User: The target is a DUF1642 domain-containing protein from Hungatella, possibly a single domain of it: MDRFTIPDEPIEGGIKRTVIDARLVRQEAMTIYWLLKEYEDVGLEPDEIRKLAEYRRLEDQKQLVKLPCKVGDIVYGTFAGRVSECFCIGWKYTGGGLYMICMDRENHQNYSFFDFLFGEKWFLNREEAERALSKK

The starting design is a 65-residue minibinder: SLMKEIQDDGYPLANALPNKNGDTVIIAFLDYDDTLTFTEFILFKDGSVESREISFEEAKAILRQ

Folding the sequences together gives this model.
Amino acid sequence: MDRFTIPDEPIEGGIKRTVIDARLVRQEAMTIYWLLKEYEDVGLEPDEIRKLAEYRRLEDQKQLVKLPCKVGDIVYGTFAGRVSECFCIGWKYTGGGLYMICMDRENHQNYSFFDFLFGEKWFLNREEAERALSKK
Amino acid sequence: SLMKEIQDDGYPLANALPNKNGDTVIIAFLDYDDTLTFTEFILFKDGSVESREISFEEAKAILRQ
Repeated sequence: MDRFTIPDEPIEGGIKRTVIDARLVRQEAMTIYWLLKEYEDVGLEPDEIRKLAEYRRLEDQKQLVKLPCKVGDIVYGTFAGRVSECFCIGWKYTGGGLYMICMDRENHQNYSFFDFLFGEKWFLNREEAERALSKK
Repeated sequence: SLMKEIQDDGYPLANALPNKNGDTVIIAFLDYDDTLTFTEFILFKDGSVESREISFEEAKAILRQ
């Protein structure tokens, strides 16, 4: 979004804020009102937005990892050509990949499911896993 | 079983797949020093086993089959 106001300038001990003429504000009153309404309709306070901006910064720096499921979730793998109901034990992020460590709930064998296979070889519900095996 | 033997040797399993000949293909990996190395094991019908080291790209292709 293009900036409507003049940015503050950082100075030693604080900021420098540009003083504006109230007549200019009055001339732009409807523009200001509708723009403010758009921000208010989002329903977030400025401090909340500042916190969320940190997540965007981390994502831009590739320091934000999104996990397809959390520890403790039940997932469904297609390991060995059959649907396996598994319990997510944890995630490992390494220099070459992101993978889940899980345990098959029936035979207690541990498997590793890579994030790039989510939606292709492992799923959050059984029906998707069964459908994936049927299409092969 | 071969899968158990591979896990007892410390290799996590990524998958096990039947191939076109009815043999079993097992993809295992080692996560050492932030480097992933992949091994393909083939369990033939006669019980013999062959293995080879494969690249990450090759492992990804096999795992997507």

Where do they meet?

Advisor: The target offers strands bearing Lys92, Tyr99, Gln109, Ser112 and Phe114, a loop with Phe79 and Ala80, and helical Phe116 and Leu117. The binder covers these with three strands and two helices. Every structure and binding effect here is computed rather than measured. All changes are in the binder, and residues numbered above 65 belong to the target.

User: What does Met3Pro do in the first helix?

Advisor: It is predicted to bind worse. Met3 rests against target Phe79, whereas the proline variant has no reliable placement. Proline shortens the side chain and constrains the backbone, and either could matter.

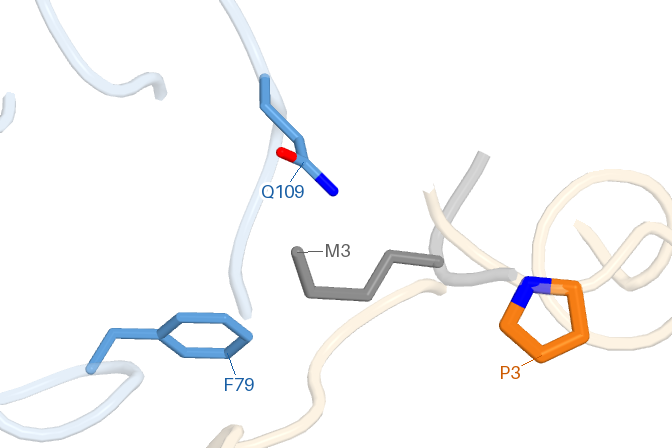
Met3Pro, laid onto the starting pose near target Phe79 and Gln109, with the old side chain gray, the new one orange and target residues blue. In every panel, a dashed line is a polar contact in that particular model; some don't hold up in repeat predictions, and the text doesn't count them.

User: What about Ala16Leu in the first strand, with Leu63Met in the second helix?

Advisor: Predicted affinity decreases, and the binding position becomes uncertain. Originally, Ala16 touches target Ala80 and shares a backbone hydrogen bond with it, while Leu63 meets Leu117. Leucine may crowd that close backbone pairing, though either change could be responsible.

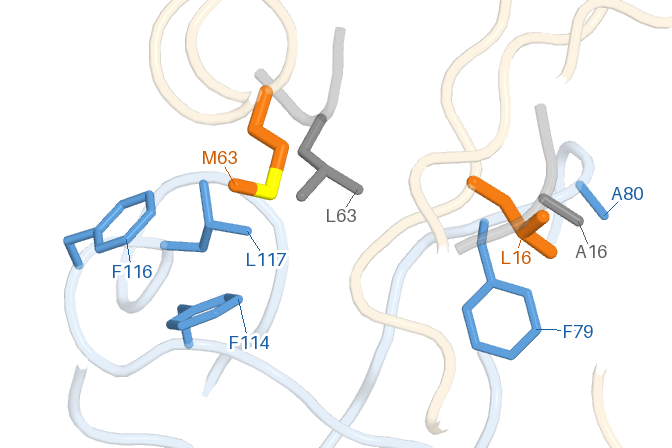
Ala16Leu and Leu63Met near target Phe79, Ala80, Phe114, Phe116 and Leu117.

User: And Asn15Leu with Lys60Tyr?

Advisor: The modelled interface deteriorates. Asn15, on the first strand, touches target Phe79 and hydrogen-bonds to the Ala80 backbone; Lys60, on the second helix, lies against Phe116. Leucine cannot form that side-chain bond and tyrosine adds a bulky ring, but no dependable pose shows which matters.

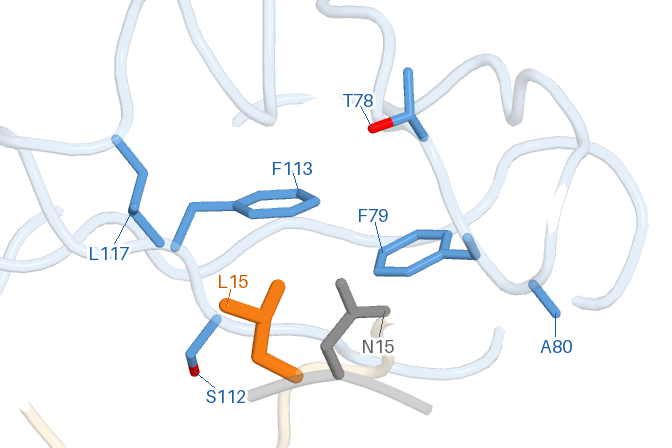
Asn15Leu near target Phe79, Ala80 and Leu117.

User: How does Ala16Ile fare alongside Lys60His?

Advisor: This pair is predicted to bind worse, with no settled arrangement. A larger residue again replaces the alanine beside target Ala80, and a ring again replaces the flexible lysine on Phe116. Either could fit poorly.

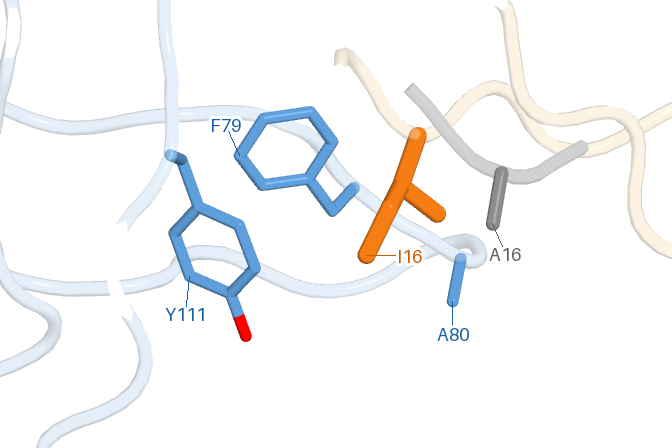
Ala16Ile near target Phe79, Ala80 and Tyr111.

User: What if the first helix takes Met3Tyr and Gln7Met?

Advisor: Predicted affinity falls. Gln7 hydrogen-bonds to target Gln109 and the Asn110 backbone, which methionine cannot reproduce, and tyrosine puts a rigid ring where Met3 meets Phe79. The variant's placement is too uncertain to separate these effects.

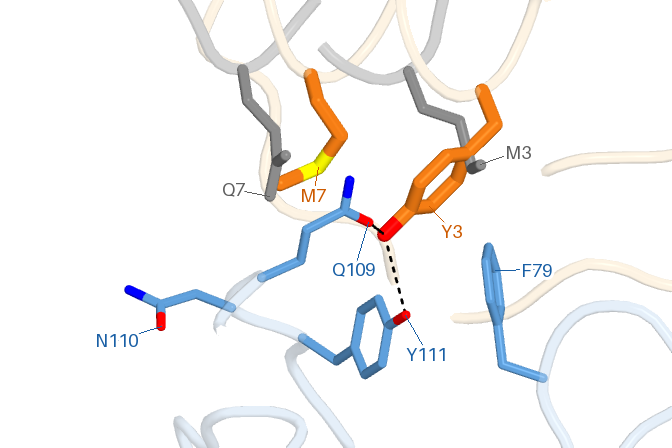
Met3Tyr and Gln7Met near target Phe79, Gln109, Asn110 and Tyr111.

User: What happens with Phe29His on the second strand?

Advisor: The modelled interface worsens, and no trustworthy pose emerges. Phe29 nestles against target Tyr99, Ser112 and Phe114. Histidine is smaller and more polar, so it probably fills this aromatic patch less well. The starting design remains the current lead.

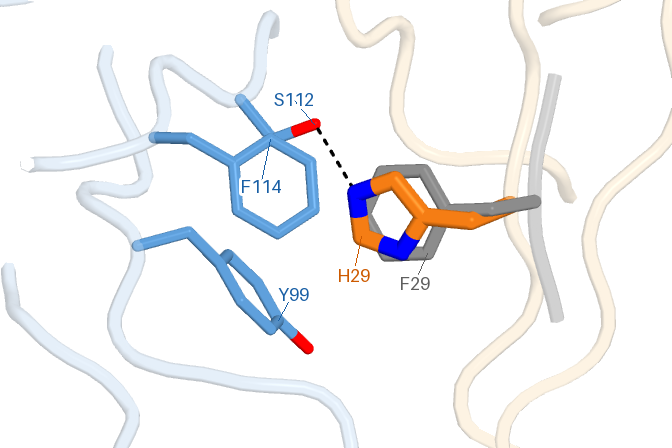
Phe29His near target Tyr99, Ser112 and Phe114.

User: What about Pro12Asn and Asn15Met, both on the first strand?

Advisor: Predicted affinity increases greatly, and this variant becomes the current lead. Pro12 grazes target Ser112, and Asn12 only brushes Ser112 and Tyr99. Met15 gives up the hydrogen bond to Ala80 but lies against Lys121 as well as Phe79. Its flexible, nonpolar chain may suit that surface, while removing proline may free the strand's backbone. Neither change can be credited alone.

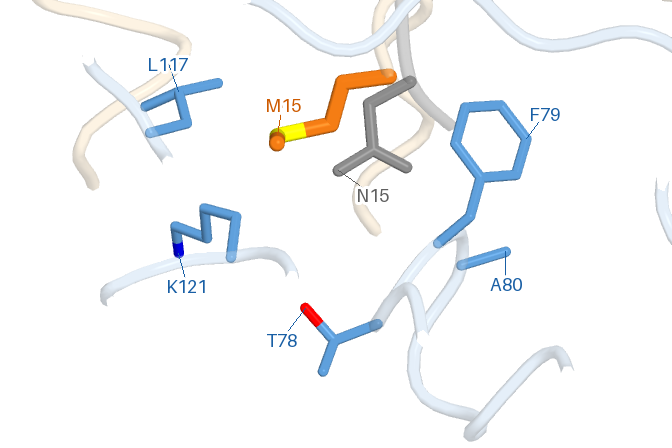
Asn15Met near target Thr78, Phe79, Ala80, Leu117 and Lys121.

User: On that lead, what do Met3Glu and Asp31Glu do?

Advisor: They are predicted to weaken binding. Met3 has no stable contact in this lead, and Glu3 merely skims target Gln109 and Tyr111. On the second strand, Glu31 keeps the salt bridge to Lys92 and hydrogen bond to Tyr99, but its packing shifts from Tyr99 to Thr94. Binder Phe56 also leaves Gly97 and Phe114, suggesting a disturbed fit.

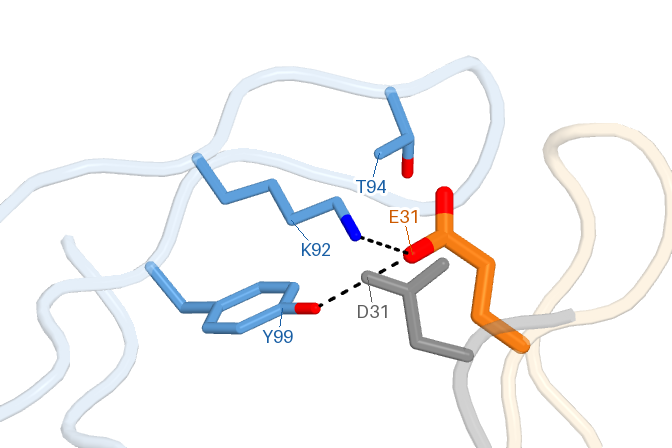
Asp31Glu near target Lys92, Thr94 and Tyr99.

User: Suppose Asp31Glu comes with Phe56Asn?

Advisor: The modelled interface deteriorates. Glu31 again retains both polar links. Phe56, on the second helix, covers target Gly97, Phe114 and Phe116, while the small, polar Asn56 makes no lasting contact. Losing that cover is a plausible cost, though the changes are not separated.

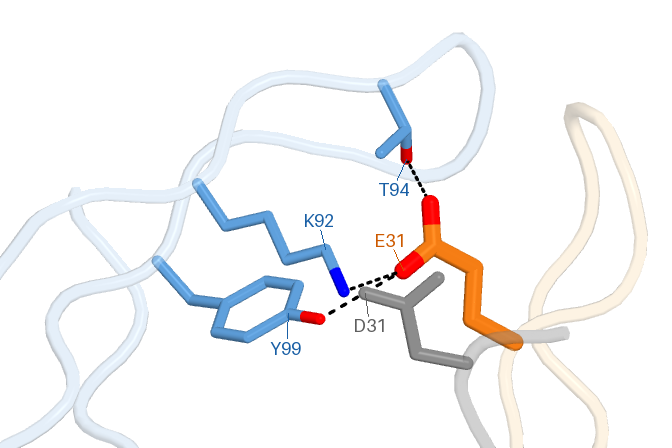
Asp31Glu beside target Lys92, Thr94 and Tyr99.

User: What comes of Ala14Asn with Leu36His?

Advisor: The variant is predicted to bind much worse. Like Ala14, Asn14 on the first strand only grazes the target around Phe114. On the third strand, Leu36 contacts Thr94 and Phe114, whereas His36 leaves both and hydrogen-bonds to the Gly95 backbone. That bond probably cannot make up for two more polar side chains near a hydrophobic ring.

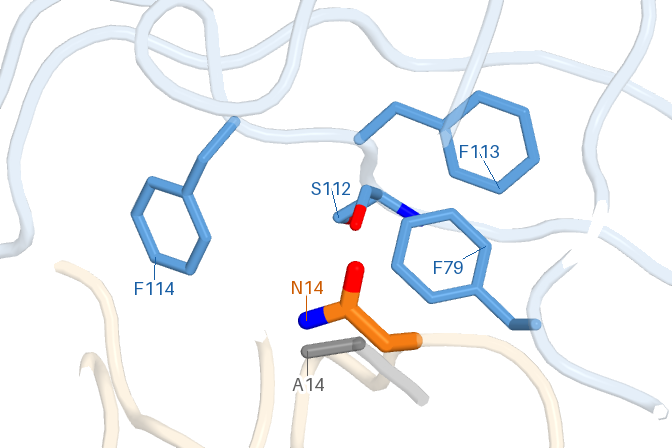
Ala14Asn near target Phe79, Ser112, Phe113 and Phe114.

User: And Leu13Ala with Phe56Trp?

Advisor: Predicted affinity drops sharply. Ala13 keeps the first strand's backbone hydrogen bond to target Ser112. Trp56 still meets Phe114 and Phe116 but loses Gly97, and binder Asp31 stops resting on Tyr99. These modest shifts do not explain so large a decline.

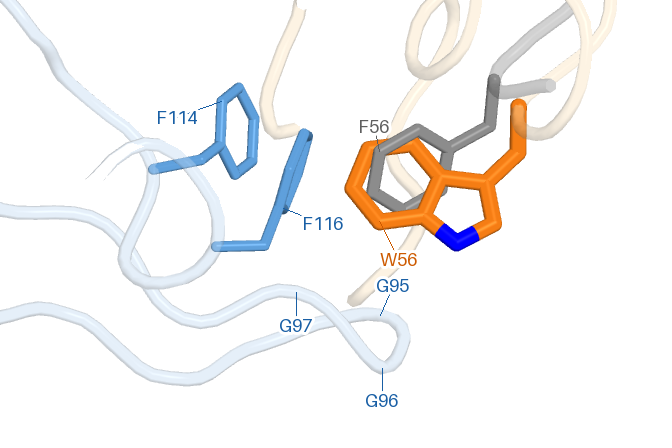
Phe56Trp near target Gly95, Gly96, Gly97, Phe114 and Phe116.

User: How about Ala14Val with Asp31Glu?

Advisor: This variant is predicted to bind worse. Val14 makes firmer contact with target Phe114 than alanine does, but binder Phe56 loses Phe114 and Gly97. Glu31 preserves the polar links to Lys92 and Tyr99 without packing against either. One added contact may come at the expense of others.

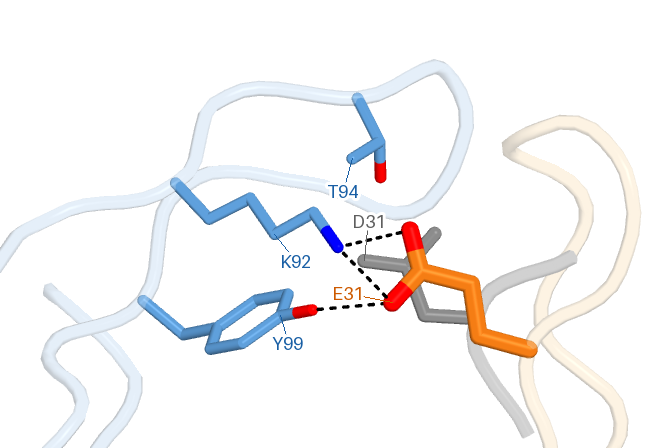
Asp31Glu with target Lys92, Thr94 and Tyr99.

User: What about Ala14Ile with Glu53Lys?

Advisor: The modelled interface deteriorates substantially. Ile14 reaches target Phe114, but binder Asp31 loses its packing against Lys92 and Tyr99, and Phe56 leaves Gly97. Position 53, on the fourth strand, has no persistent target contact before or after. Extra bulk at 14 may shift the binder, though the charge reversal could also act indirectly.

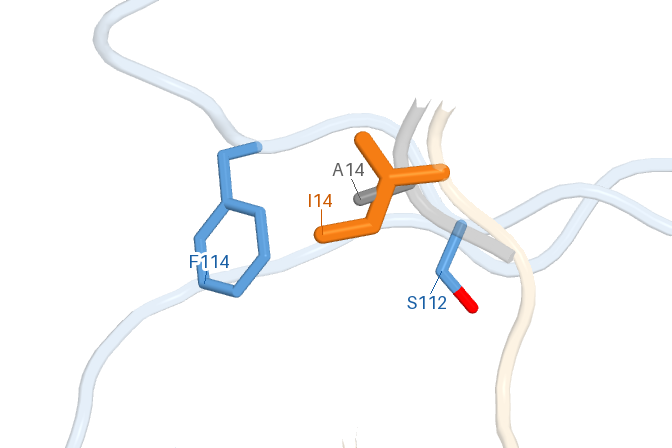
Ala14Ile near target Ser112 and Phe114.

User: What do Phe29Leu and Arg64Thr give?

Advisor: A large decrease in predicted affinity, with no reliable pose. Leucine lacks the flat ring that meets target Tyr99, Ser112 and Phe114. On the second helix, Arg64 forms a salt bridge with Glu120 and a hydrogen bond to the Phe116 backbone; short, neutral threonine is unlikely to replace either. Both changes may contribute.

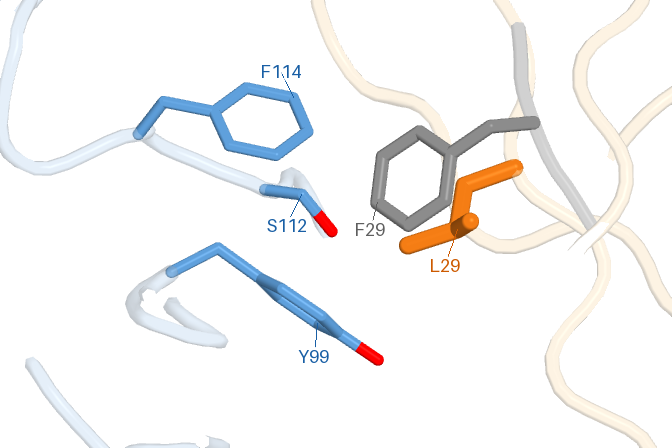
Phe29Leu near target Tyr99, Ser112 and Phe114.

User: And Met15Thr with Leu36Met?

Advisor: Predicted binding weakens. Thr15 only brushes target Phe79 and loses methionine's contact with Lys121. Met36 keeps Phe114 and trades Thr94 for Gly96 and Tyr99, while binder Asp31 loses its salt bridge to Lys92. The shorter reach at 15 or the rearrangement around 36 could account for it.

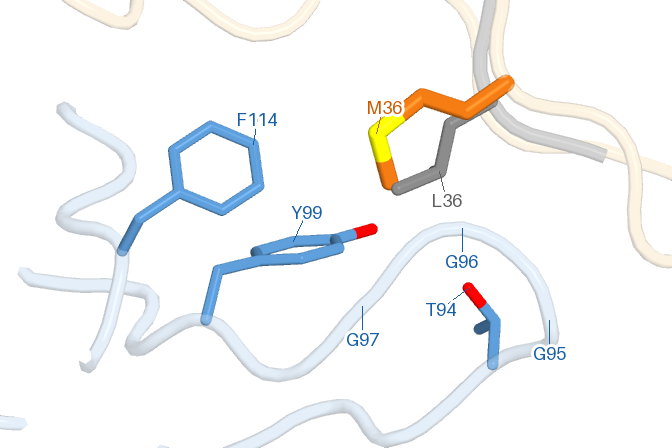
Leu36Met near target Thr94, Gly96, Tyr99 and Phe114.

User: What does Asn12Arg do by itself?

Advisor: The modelled interface improves, making this the current lead. Where asparagine hardly reaches target Tyr99 and Ser112, arginine lies against both and hydrogen-bonds to Tyr99. Its long chain and polar tip seem suited to spanning that gap. Along the same strand, Leu13 gains contact with target Phe79, Met15 with Phe113 and Ala16 with Ala80, although Asp31 no longer packs against Tyr99.

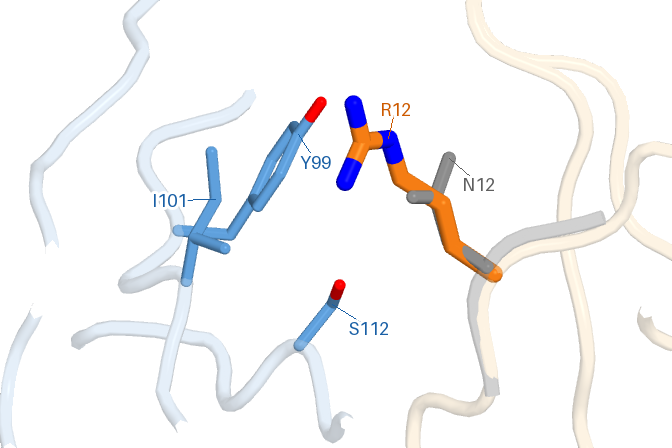
Asn12Arg near target Tyr99, Ile101 and Ser112.

User: With Arg12 in place, what about Gln7Ala?

Advisor: It is predicted to bind worse. Alanine loses the hydrogen bonds to target Gln109 and the Asn110 backbone. Binder Met3 and Leu13 also leave Phe79, and Met15 leaves Phe113, suggesting that glutamine anchors the first helix and steadies the neighbouring strand.

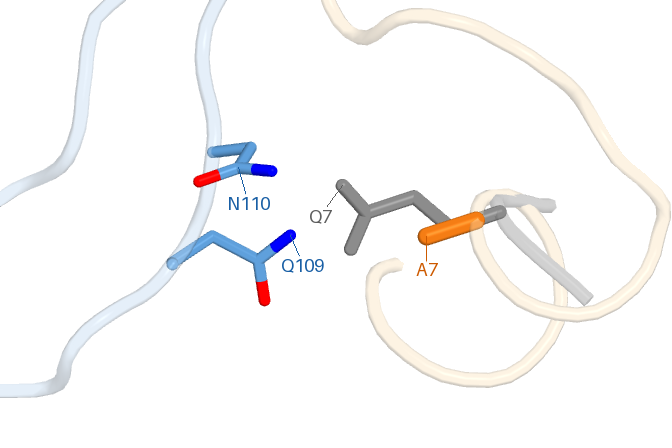
Gln7Ala near target Gln109 and Asn110.

User: And Asp31Glu alone?

Advisor: Predicted affinity decreases. Glu31 keeps its links to target Lys92 and Tyr99 and adds Thr94, but binder Arg12 loses its packing on Ser112 and sits close to the similarly positive Lys92. Glutamate also appears in three poorer variants without Arg12, so its extra length may be a more general problem than that repulsion.

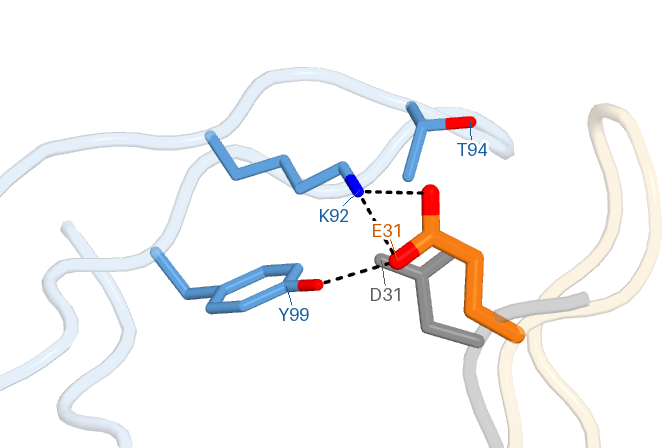
Asp31Glu alone, near target Lys92, Thr94 and Tyr99.

User: Which design is best overall?

Advisor: The one carrying Pro12Arg and Asn15Met relative to the start. It is predicted to bind far better than the starting design, with a confidently modelled interface: SLMKEIQDDGYRLAMALPNKNGDTVIIAFLDYDDTLTFTEFILFKDGSVESREISFEEAKAILRQ

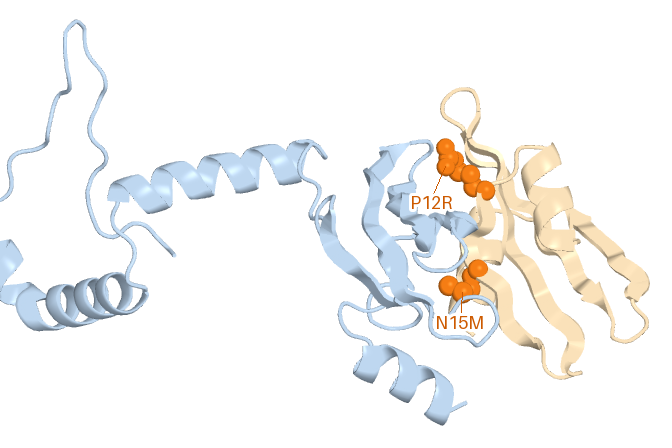
The final complex, with the target pale blue, the binder pale orange and side chains that differ from the start shown as orange spheres.

User: What does this target want from a binder?

Advisor: The predictions favor hydrophobic cover over target Phe114, Phe116 and Leu117, supplied by binder Phe29, Leu36, Phe38, Phe56 and Leu63, with aromatic Phe29 supported by a single change. On the first strand, they favor long side chains at 12 and 15: arginine reaching target Tyr99, and methionine spanning Phe79, Phe113 and Lys121. Leu13 and Ala16 pair their backbones with target Ser112 and Ala80. Around the edges, they favor Gln7 hydrogen-bonding to Gln109 and Asn110, and short, acidic Asp31 facing Lys92, while Arg64 retains its salt bridge to Glu120.

They disfavor proline at 3, alanine at 7, histidine at 29 and glutamate at 31. Larger residues at 14 and 16, rings at 60 and polar replacements at 36 and 56 also look unfavorable, though that evidence comes only from paired changes.